# Mutations in a nanobody designed against an AraC-family regulator

Target, an AraC-family transcriptional regulator from Mageeibacillus indolicus: MPENEGVKGSASRRLNDEELLQAIKLYLHDNYAQQLNMKKMAEHFKVSVYRLQNVFAKVESGSIHSYIKNYRLKMAAGFLTDTGLPIGEIARRIGYESHSKFARAFCQYSGFSPLKFRKLNRK

Starting nanobody (VHH): QVQLVESGGGLVQPGRSLRLSCAASGYISSLNAMAWYRQAPGKQRELVASIVGPRITAYADSVKGRFTISRDNGKNTVYLQMNSLKPEDTAVYYCNVLGKDYWGQGTQVTVSS

Predicted structure:
């Protein structure tokens, strides 16, 4: 629980919705490759699952699950353009166990397969 | 419900340029990829260019080096700068959020000598 004590502002006063949203986004960005667990998040922030979902829905289009899926795929686009990592390694780094599921999701997300996306962004 | 409105098309001579704009009427997350497509008469709609975040772009081979997709700081506007236009670029051009199946009216681009 030391991490919860490190969020002193939240421990000494209630976070407003905007402050909570920013904290949720930071948490998701630091943990995007891990499986999402709403109950664990609610416990971490010391709020209800309802409040987590409600705060997020007010500001962001879509669910927390949709948000992290899109964040993973955005990170993958960055890896494809900025690194020479094998496609399968990129899939694993962003939290996909299946190369084929990653390729399908990335194509739906970016309009191109991972291989073609990399090729079209490299000279 | 997001509405997408394309504009900037027209009739131009080969070798000229046009800049297309796409304005969205609602929120589009900066995490969503945006794209331009085109559909020539009697052909299937094809992906021309996509942009992920503010700067990660990809292009179809037929337009690479001539077309540039851009986005106004993750805002609701996407552009397609089309240089060195060829008759083969004649089509109705559409923008969309990738993964969405809603289409606007598009904007006609005609390249003719």
């Amino acid at each position: 629980m030391p991490e919860n004590e490190g969020v002193k502002g939240s421990a000494s006063r209630r976070l407003n919705d905007e402050e909570l949203l920013q904290a949720i986004k930071l948490y998701l960005h630091d943990n995007y490759a891990q499986q999402l667990n709403m109950k664990k998040m609610a416990e971490h922030f010391k709020v209800s699952v309802y409040r987590l979902q409600n705060v997020f829905a007010k500001v962001e289009s879509g669910s927390i699950h949709s948000y992290i899926k899109n964040y993973r795929l955005k990170m993958a686009a960055g890896f494809l353009t900025d690194t020479g990592l094998p496609i399968g390694e990129i899939a694993r780094r962003i939290g996909y166990e299946s190369h084929s599921k990653f390729a399908r999701a990335f194509c739906q997300y970016s309009g191109f397969s991972p291989l073609k996306f990399r090729k079209l962004n490299r000279k | 419900q997001v509405q997408l409105v394309e504009s900037g098309g027209g009739l131009v001579q080969p070798g000229r340029s046009l800049r297309l704009s796409c304005a969205a009427s609602g929120y589009i997350s900066s995490l969503n990829a945006m794209a331009w497509y085109r559909q020539a008469p009697g052909k299937q709609r094809e992906l021309v260019a996509s942009i992920v975040g503010p700067r990660i772009t990809a292009y179809a081979d037929s337009v690479k080096g001539r077309f540039t997709i851009s986005r106004d700081n993750g805002k609701n506007t996407v552009y397609l700068q089309m240089n060195s236009l060829k008759p083969e670029d004649t089509a109705v051009y559409y923008c969309n959020v990738l993964g969405k199946d809603y289409w606007g009216q598009g904007t006609q681009v005609t390249v003719s000598s």

Residues were numbered sequentially along each chain, not by an antibody scheme. The site was a largely helical target surface that included Tyr67, Asn70, Tyr71, Lys74 and Ala77, the stretch from Gln108 to Phe112, and Phe117, Leu120 and Asn121.

All structures and binding effects came from a prediction model, not from laboratory tests. Each design was made from, and compared with, the best so far, termed the reference.

## 1. Tyr59Ile

With Tyr59Ile, the binder ended up with better predicted binding. This CDR2 tyrosine had only grazed target Phe112 and Leu120, and isoleucine grazed Leu120 alone, so the contacts did not explain the gain. The design became the reference.

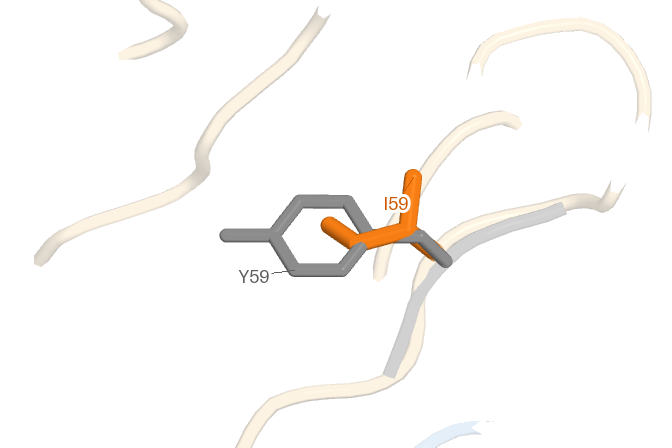
Tyr59Ile, with no target residue near enough to draw; close-ups show the old side chain gray, the new one orange and target residues blue. Here and below, any dashes link polar atoms that lie close in one sampled model; some don't hold up in repeat predictions, and the text doesn't count them.

## 2. Ser29Tyr + Ala33Phe

The Ser29Tyr + Ala33Phe mutations severely compromised predicted affinity. In the reference, these small CDR1 residues lay at the margins of target Glu60 and Tyr109, respectively. The variant could not be placed reliably on the target. Either aromatic ring may have been too bulky, and neither mutation was kept.

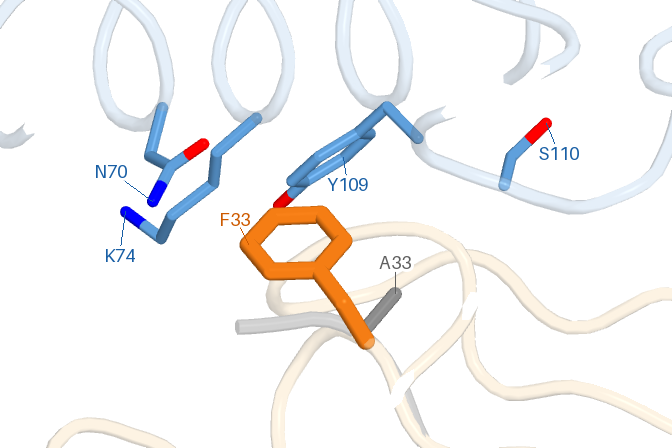
Ala33Phe, overlaid on the reference pose, with target Asn70, Lys74, Tyr109 and Ser110.

## 3. Ser30Gly

Following Ser30Gly, the binder was predicted to bind about as strongly as before. Neither residue at this CDR1 position touched the target consistently, suggesting that the hydroxyl contributed little. Serine was retained.

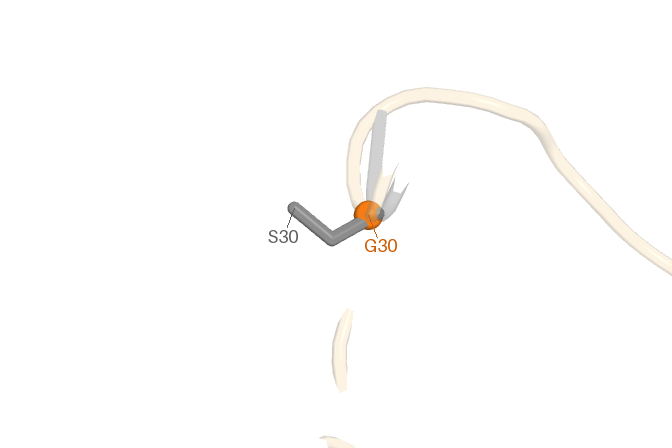
Ser30Gly, with no target residue close enough to be shown.

## 4. Tyr27Gly + Ala58Val

For Tyr27Gly + Ala58Val, the predicted outcome was a large loss of affinity, with no dependable binding geometry. CDR1 Tyr27 had rested against target Glu60 and hydrogen-bonded to it, while CDR2 Ala58 had fitted against target Phe112, Phe117 and Leu120. Removing the tyrosine side chain, crowding the hydrophobic patch, or both could have been responsible. The pair was discarded.

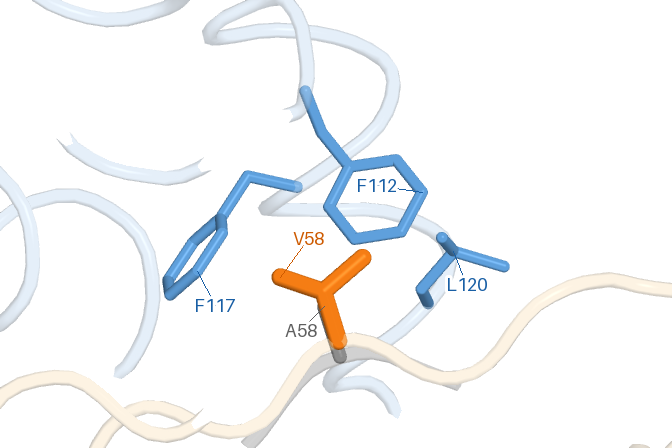
Ala58Val, overlaid on the reference pose, with target Phe112, Phe117 and Leu120.

## 5. Val52Leu

In silico, the Val52Leu variant's affinity fell far below that of the reference. CDR2 Val52 had nestled among target Lys74, Ala77, Tyr109 and Phe117, whereas leucine yielded no convincing complex. Leucine is also hydrophobic but reaches farther and branches differently, which suggested a tight limit on shape. Valine stayed.

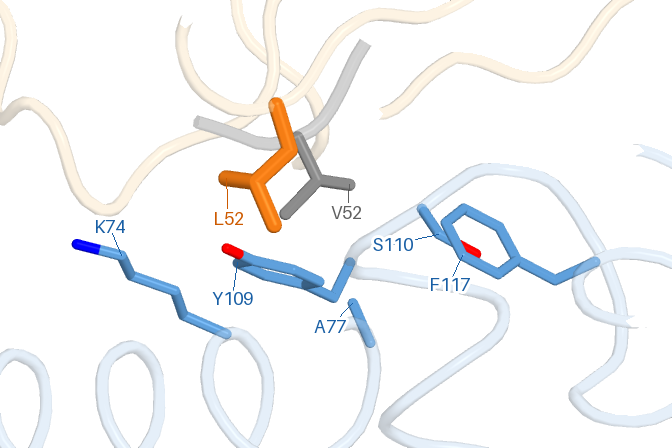
Val52Leu beside target Lys74, Ala77, Tyr109, Ser110 and Phe117.

## 6. Val52Trp

As for Val52Trp, the binder ended up with much worse predicted binding, and its position on the target was uncertain. Although target Tyr109 and Phe117 offered aromatic partners, the space that held valine was probably too small for an indole. The reference was unchanged.

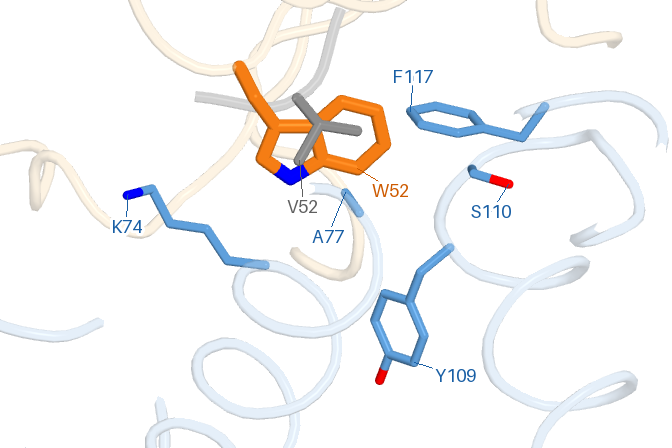
Val52Trp with target Lys74, Ala77, Tyr109, Ser110 and Phe117.

## 7. Ile56Val

The Ile56Val mutation sharply reduced predicted affinity and left no reliable docking arrangement. CDR2 Ile56 had covered target Ala77 and Phe117. Valine keeps the branching but is one carbon shorter, so isoleucine's reach may have been needed to complete this hydrophobic contact. Isoleucine was retained.

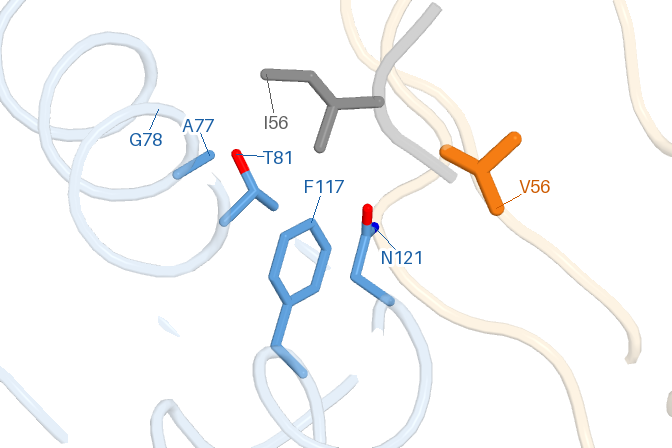
Ile56Val, overlaid on the reference pose, with target Ala77, Gly78, Thr81, Phe117 and Asn121.

## 8. Leu31Phe

Following Leu31Phe, the binder was expected to bind far more weakly. CDR1 Leu31 had lain against target Tyr67, Asn70, Tyr71 and Lys74, with its backbone hydrogen-bonded to target Tyr109. The model found no credible placement for the variant, perhaps because the rigid ring could not fit there. The mutation was dropped.

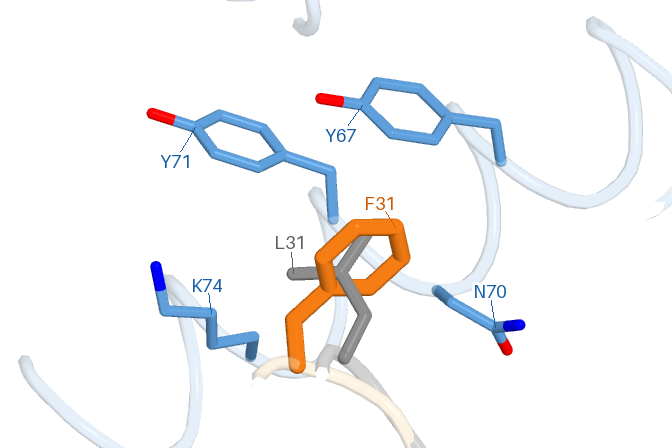
Leu31Phe beside target Tyr67, Asn70, Tyr71 and Lys74.

## 9. Val52Gln

For Val52Gln, the prediction was a steep loss of affinity, again without a well-defined complex. Glutamine would have put a polar amide where valine met target Ala77, Tyr109 and Phe117. All three replacements for binder Val52 were longer than valine, making size the simplest shared explanation. Valine remained.

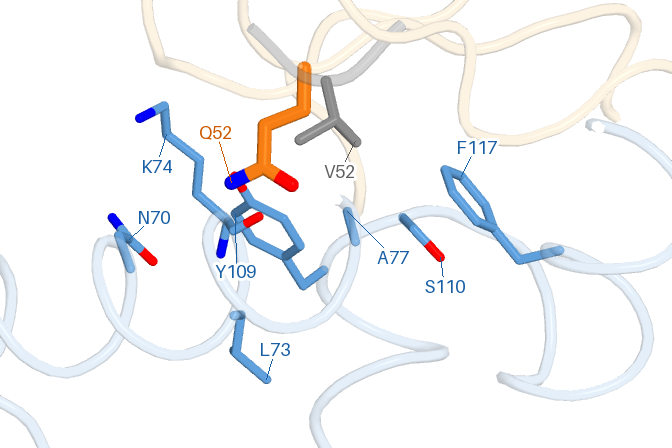
Val52Gln, overlaid on the reference pose, with target Asn70, Leu73, Lys74, Ala77, Tyr109, Ser110 and Phe117.

## 10. Leu31Val + Leu98Arg

In silico, the Leu31Val + Leu98Arg variant's affinity improved over the reference. Binder Val31 gave up leucine's contact with target Lys74 but kept the others, including the backbone hydrogen bond. In CDR3, Leu98 had leaned on target Tyr109 and Ser110; arginine still met Tyr109 and added a hydrogen bond to the target's Gln108 backbone. Its long chain can both cover a ring and reach a carbonyl.

Binder Ser29 also gained a hydrogen bond to target Glu60, and the binder's Ser30 backbone gained one to target Lys74. Neither mutation could be credited alone, and both entered the reference.

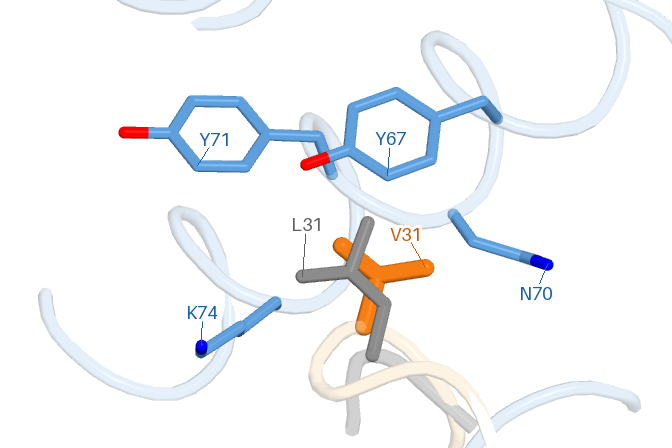
Leu31Val with target Tyr67, Asn70, Tyr71 and Lys74.

## 11. Val31Leu + Ala58Val

With Val31Leu + Ala58Val, the binder ended up with far poorer predicted binding. Binder Leu31 regained target Lys74, and binder Val58 added target Leu120 to alanine's contacts with Phe112 and Phe117. Binder Ser50 now met target Phe112, and binder Lys64 hydrogen-bonded to the target's Leu120 backbone.

However, the hydrogen bonds recently gained by binder Ser29 and Ser30 disappeared, so the added packing may have come with a less favorable seating. Ala58Val had now featured in two large losses, though never alone. The pair was rejected.

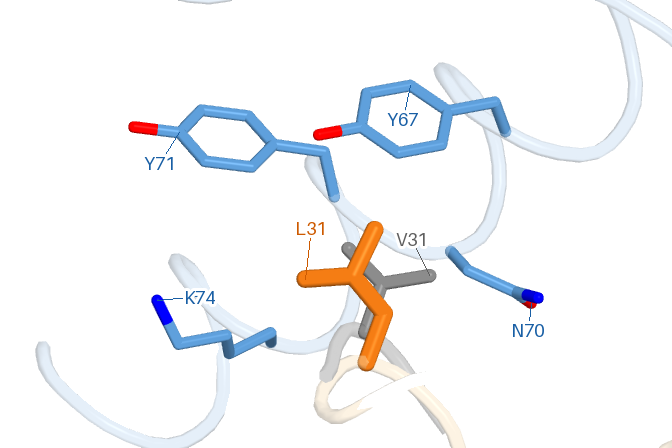
Val31Leu beside target Tyr67, Asn70, Tyr71 and Lys74.

## 12. Ser50Tyr

The Ser50Tyr mutation greatly weakened predicted affinity. CDR2 Ser50 had hydrogen-bonded to the backbone of target Ser110; tyrosine instead pressed against target Ser110 and Phe117. Binder Ala33 lost target Tyr109, and binder Val52 lost both Ala77 and Tyr109. The ring appeared to wedge the surfaces apart, and serine was kept.

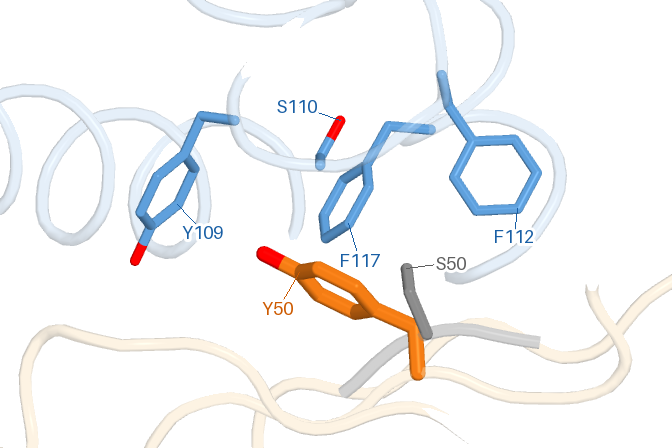
Ser50Tyr with target Tyr109, Ser110, Phe112 and Phe117.

## 13. Arg55Glu

Following Arg55Glu, the binder was predicted to bind about as well as before. Neither side chain at this CDR2 position made a persistent target contact, which probably explained why reversing the charge mattered little. Arginine was retained.

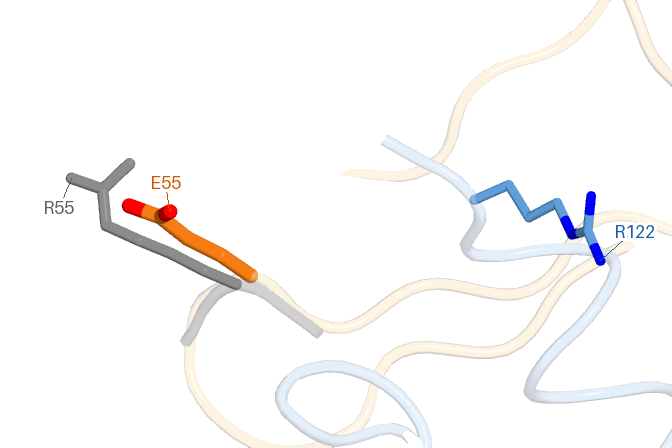
Arg55Glu with target Arg122.

## 14. Gly99Leu

For Gly99Leu, the predicted outcome was a gain of affinity. CDR3 Gly99 had made no stable contact, whereas leucine settled against target Gln108 and Tyr109. Binder Asn32 also gained a hydrogen bond to target Asn70. The new side chain plausibly covered unused surface and may have steadied the loop. This design became the reference.

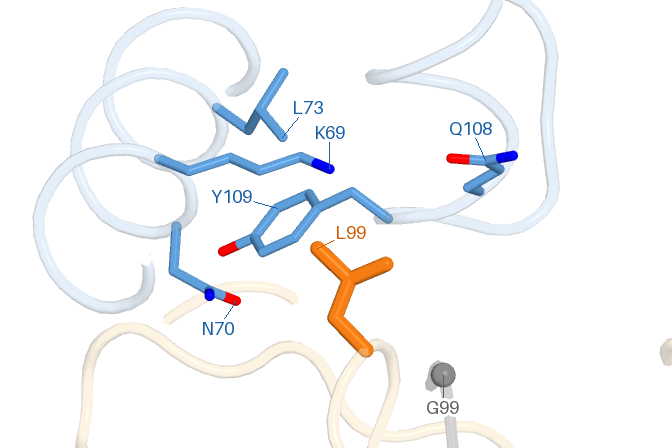
Gly99Leu with target Lys69, Asn70, Leu73, Gln108 and Tyr109.

## 15. Ser30Leu + Ile59Tyr

In silico, the Ser30Leu + Ile59Tyr variant's affinity rose above that of the reference. Before and after, binder position 30 only skimmed target Lys74, and position 59 only skimmed target Phe112 and Leu120. Elsewhere, binder Lys64 gained contact with target Leu120 as binder Ala58 lost it, and binder Leu99 reached target Lys69.

A small repositioning may have helped, but the mutated residues' own contacts offered no explanation. Both mutations were carried forward, reversing the earlier Tyr59Ile.

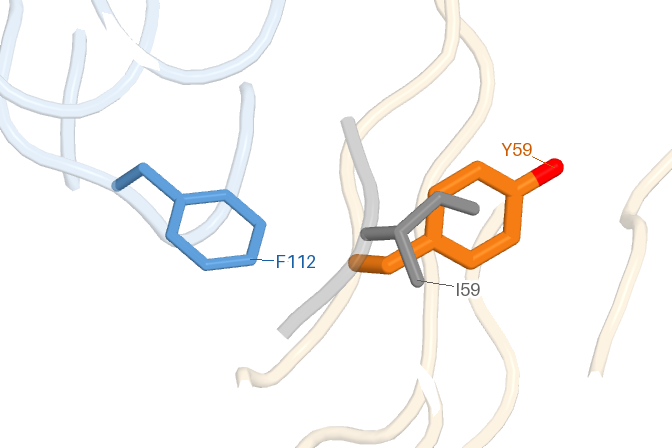
Ile59Tyr beside target Phe112.

## 16. Thr57Ala

As for Thr57Ala, the binder ended up with essentially unchanged predicted binding. This CDR2 residue hydrogen-bonded to target Asn121 through its backbone, which alanine did equally, so the side chain appeared dispensable. The reference kept threonine.

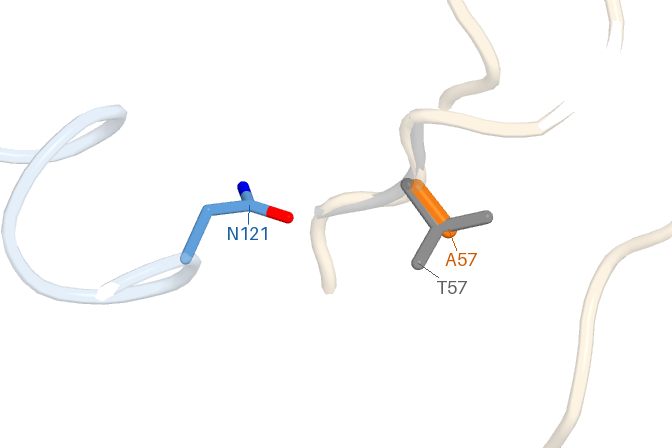
Thr57Ala with target Asn121.

## Best design and target preferences

The best design was design 15: QVQLVESGGGLVQPGRSLRLSCAASGYISLVNAMAWYRQAPGKQRELVASIVGPRITAYADSVKGRFTISRDNGKNTVYLQMNSLKPEDTAVYYCNVRLKDYWGQGTQVTVSS

It differed from the start by Ser30Leu + Leu31Val + Leu98Arg + Gly99Leu. Its predicted binding was far better, and its interface was modelled with confidence.

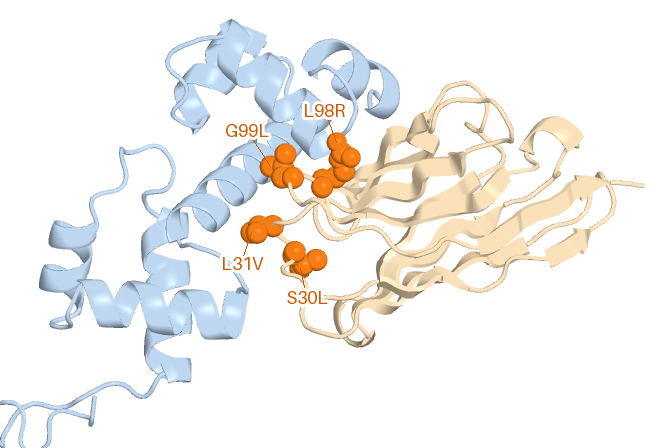
The final complex, with the target pale blue, the binder pale orange and side chains that differ from the start as orange spheres.

The predictions favored closely sized hydrophobic residues in CDR2: Val52 among target Lys74, Ala77, Tyr109 and Phe117, and Ile56 over target Ala77 and Phe117. Beside them, small, polar Ser50 bonded to the target's Ser110 backbone. Binder Ala33 and Ala58 also seemed best left small, although both were altered only in paired mutations.

In CDR1, the favored design placed compact, aliphatic Val31 against target Tyr67, Asn70 and Tyr71, with Asn32 bonding to target Asn70. CDR3 offered room for growth around target Gln108 and Tyr109, suiting a long hydrogen-bond donor, Arg98, and a hydrophobic neighbor, Leu99. Unmutated positions completed the interface: binder Leu47 against target Gly111 and Phe112, binder Lys64 against target Leu120, binder Asp61 in a salt bridge with target Lys116, and binder Lys100 bonding to the target's Ser61 backbone.

Binder positions 30, 55 and 57 tolerated the substitutions tried, and position 59 showed no consistent preference. The predictions argued most clearly against aromatic rings at binder positions 31, 50 and 52, longer side chains at 52, and shortening Ile56.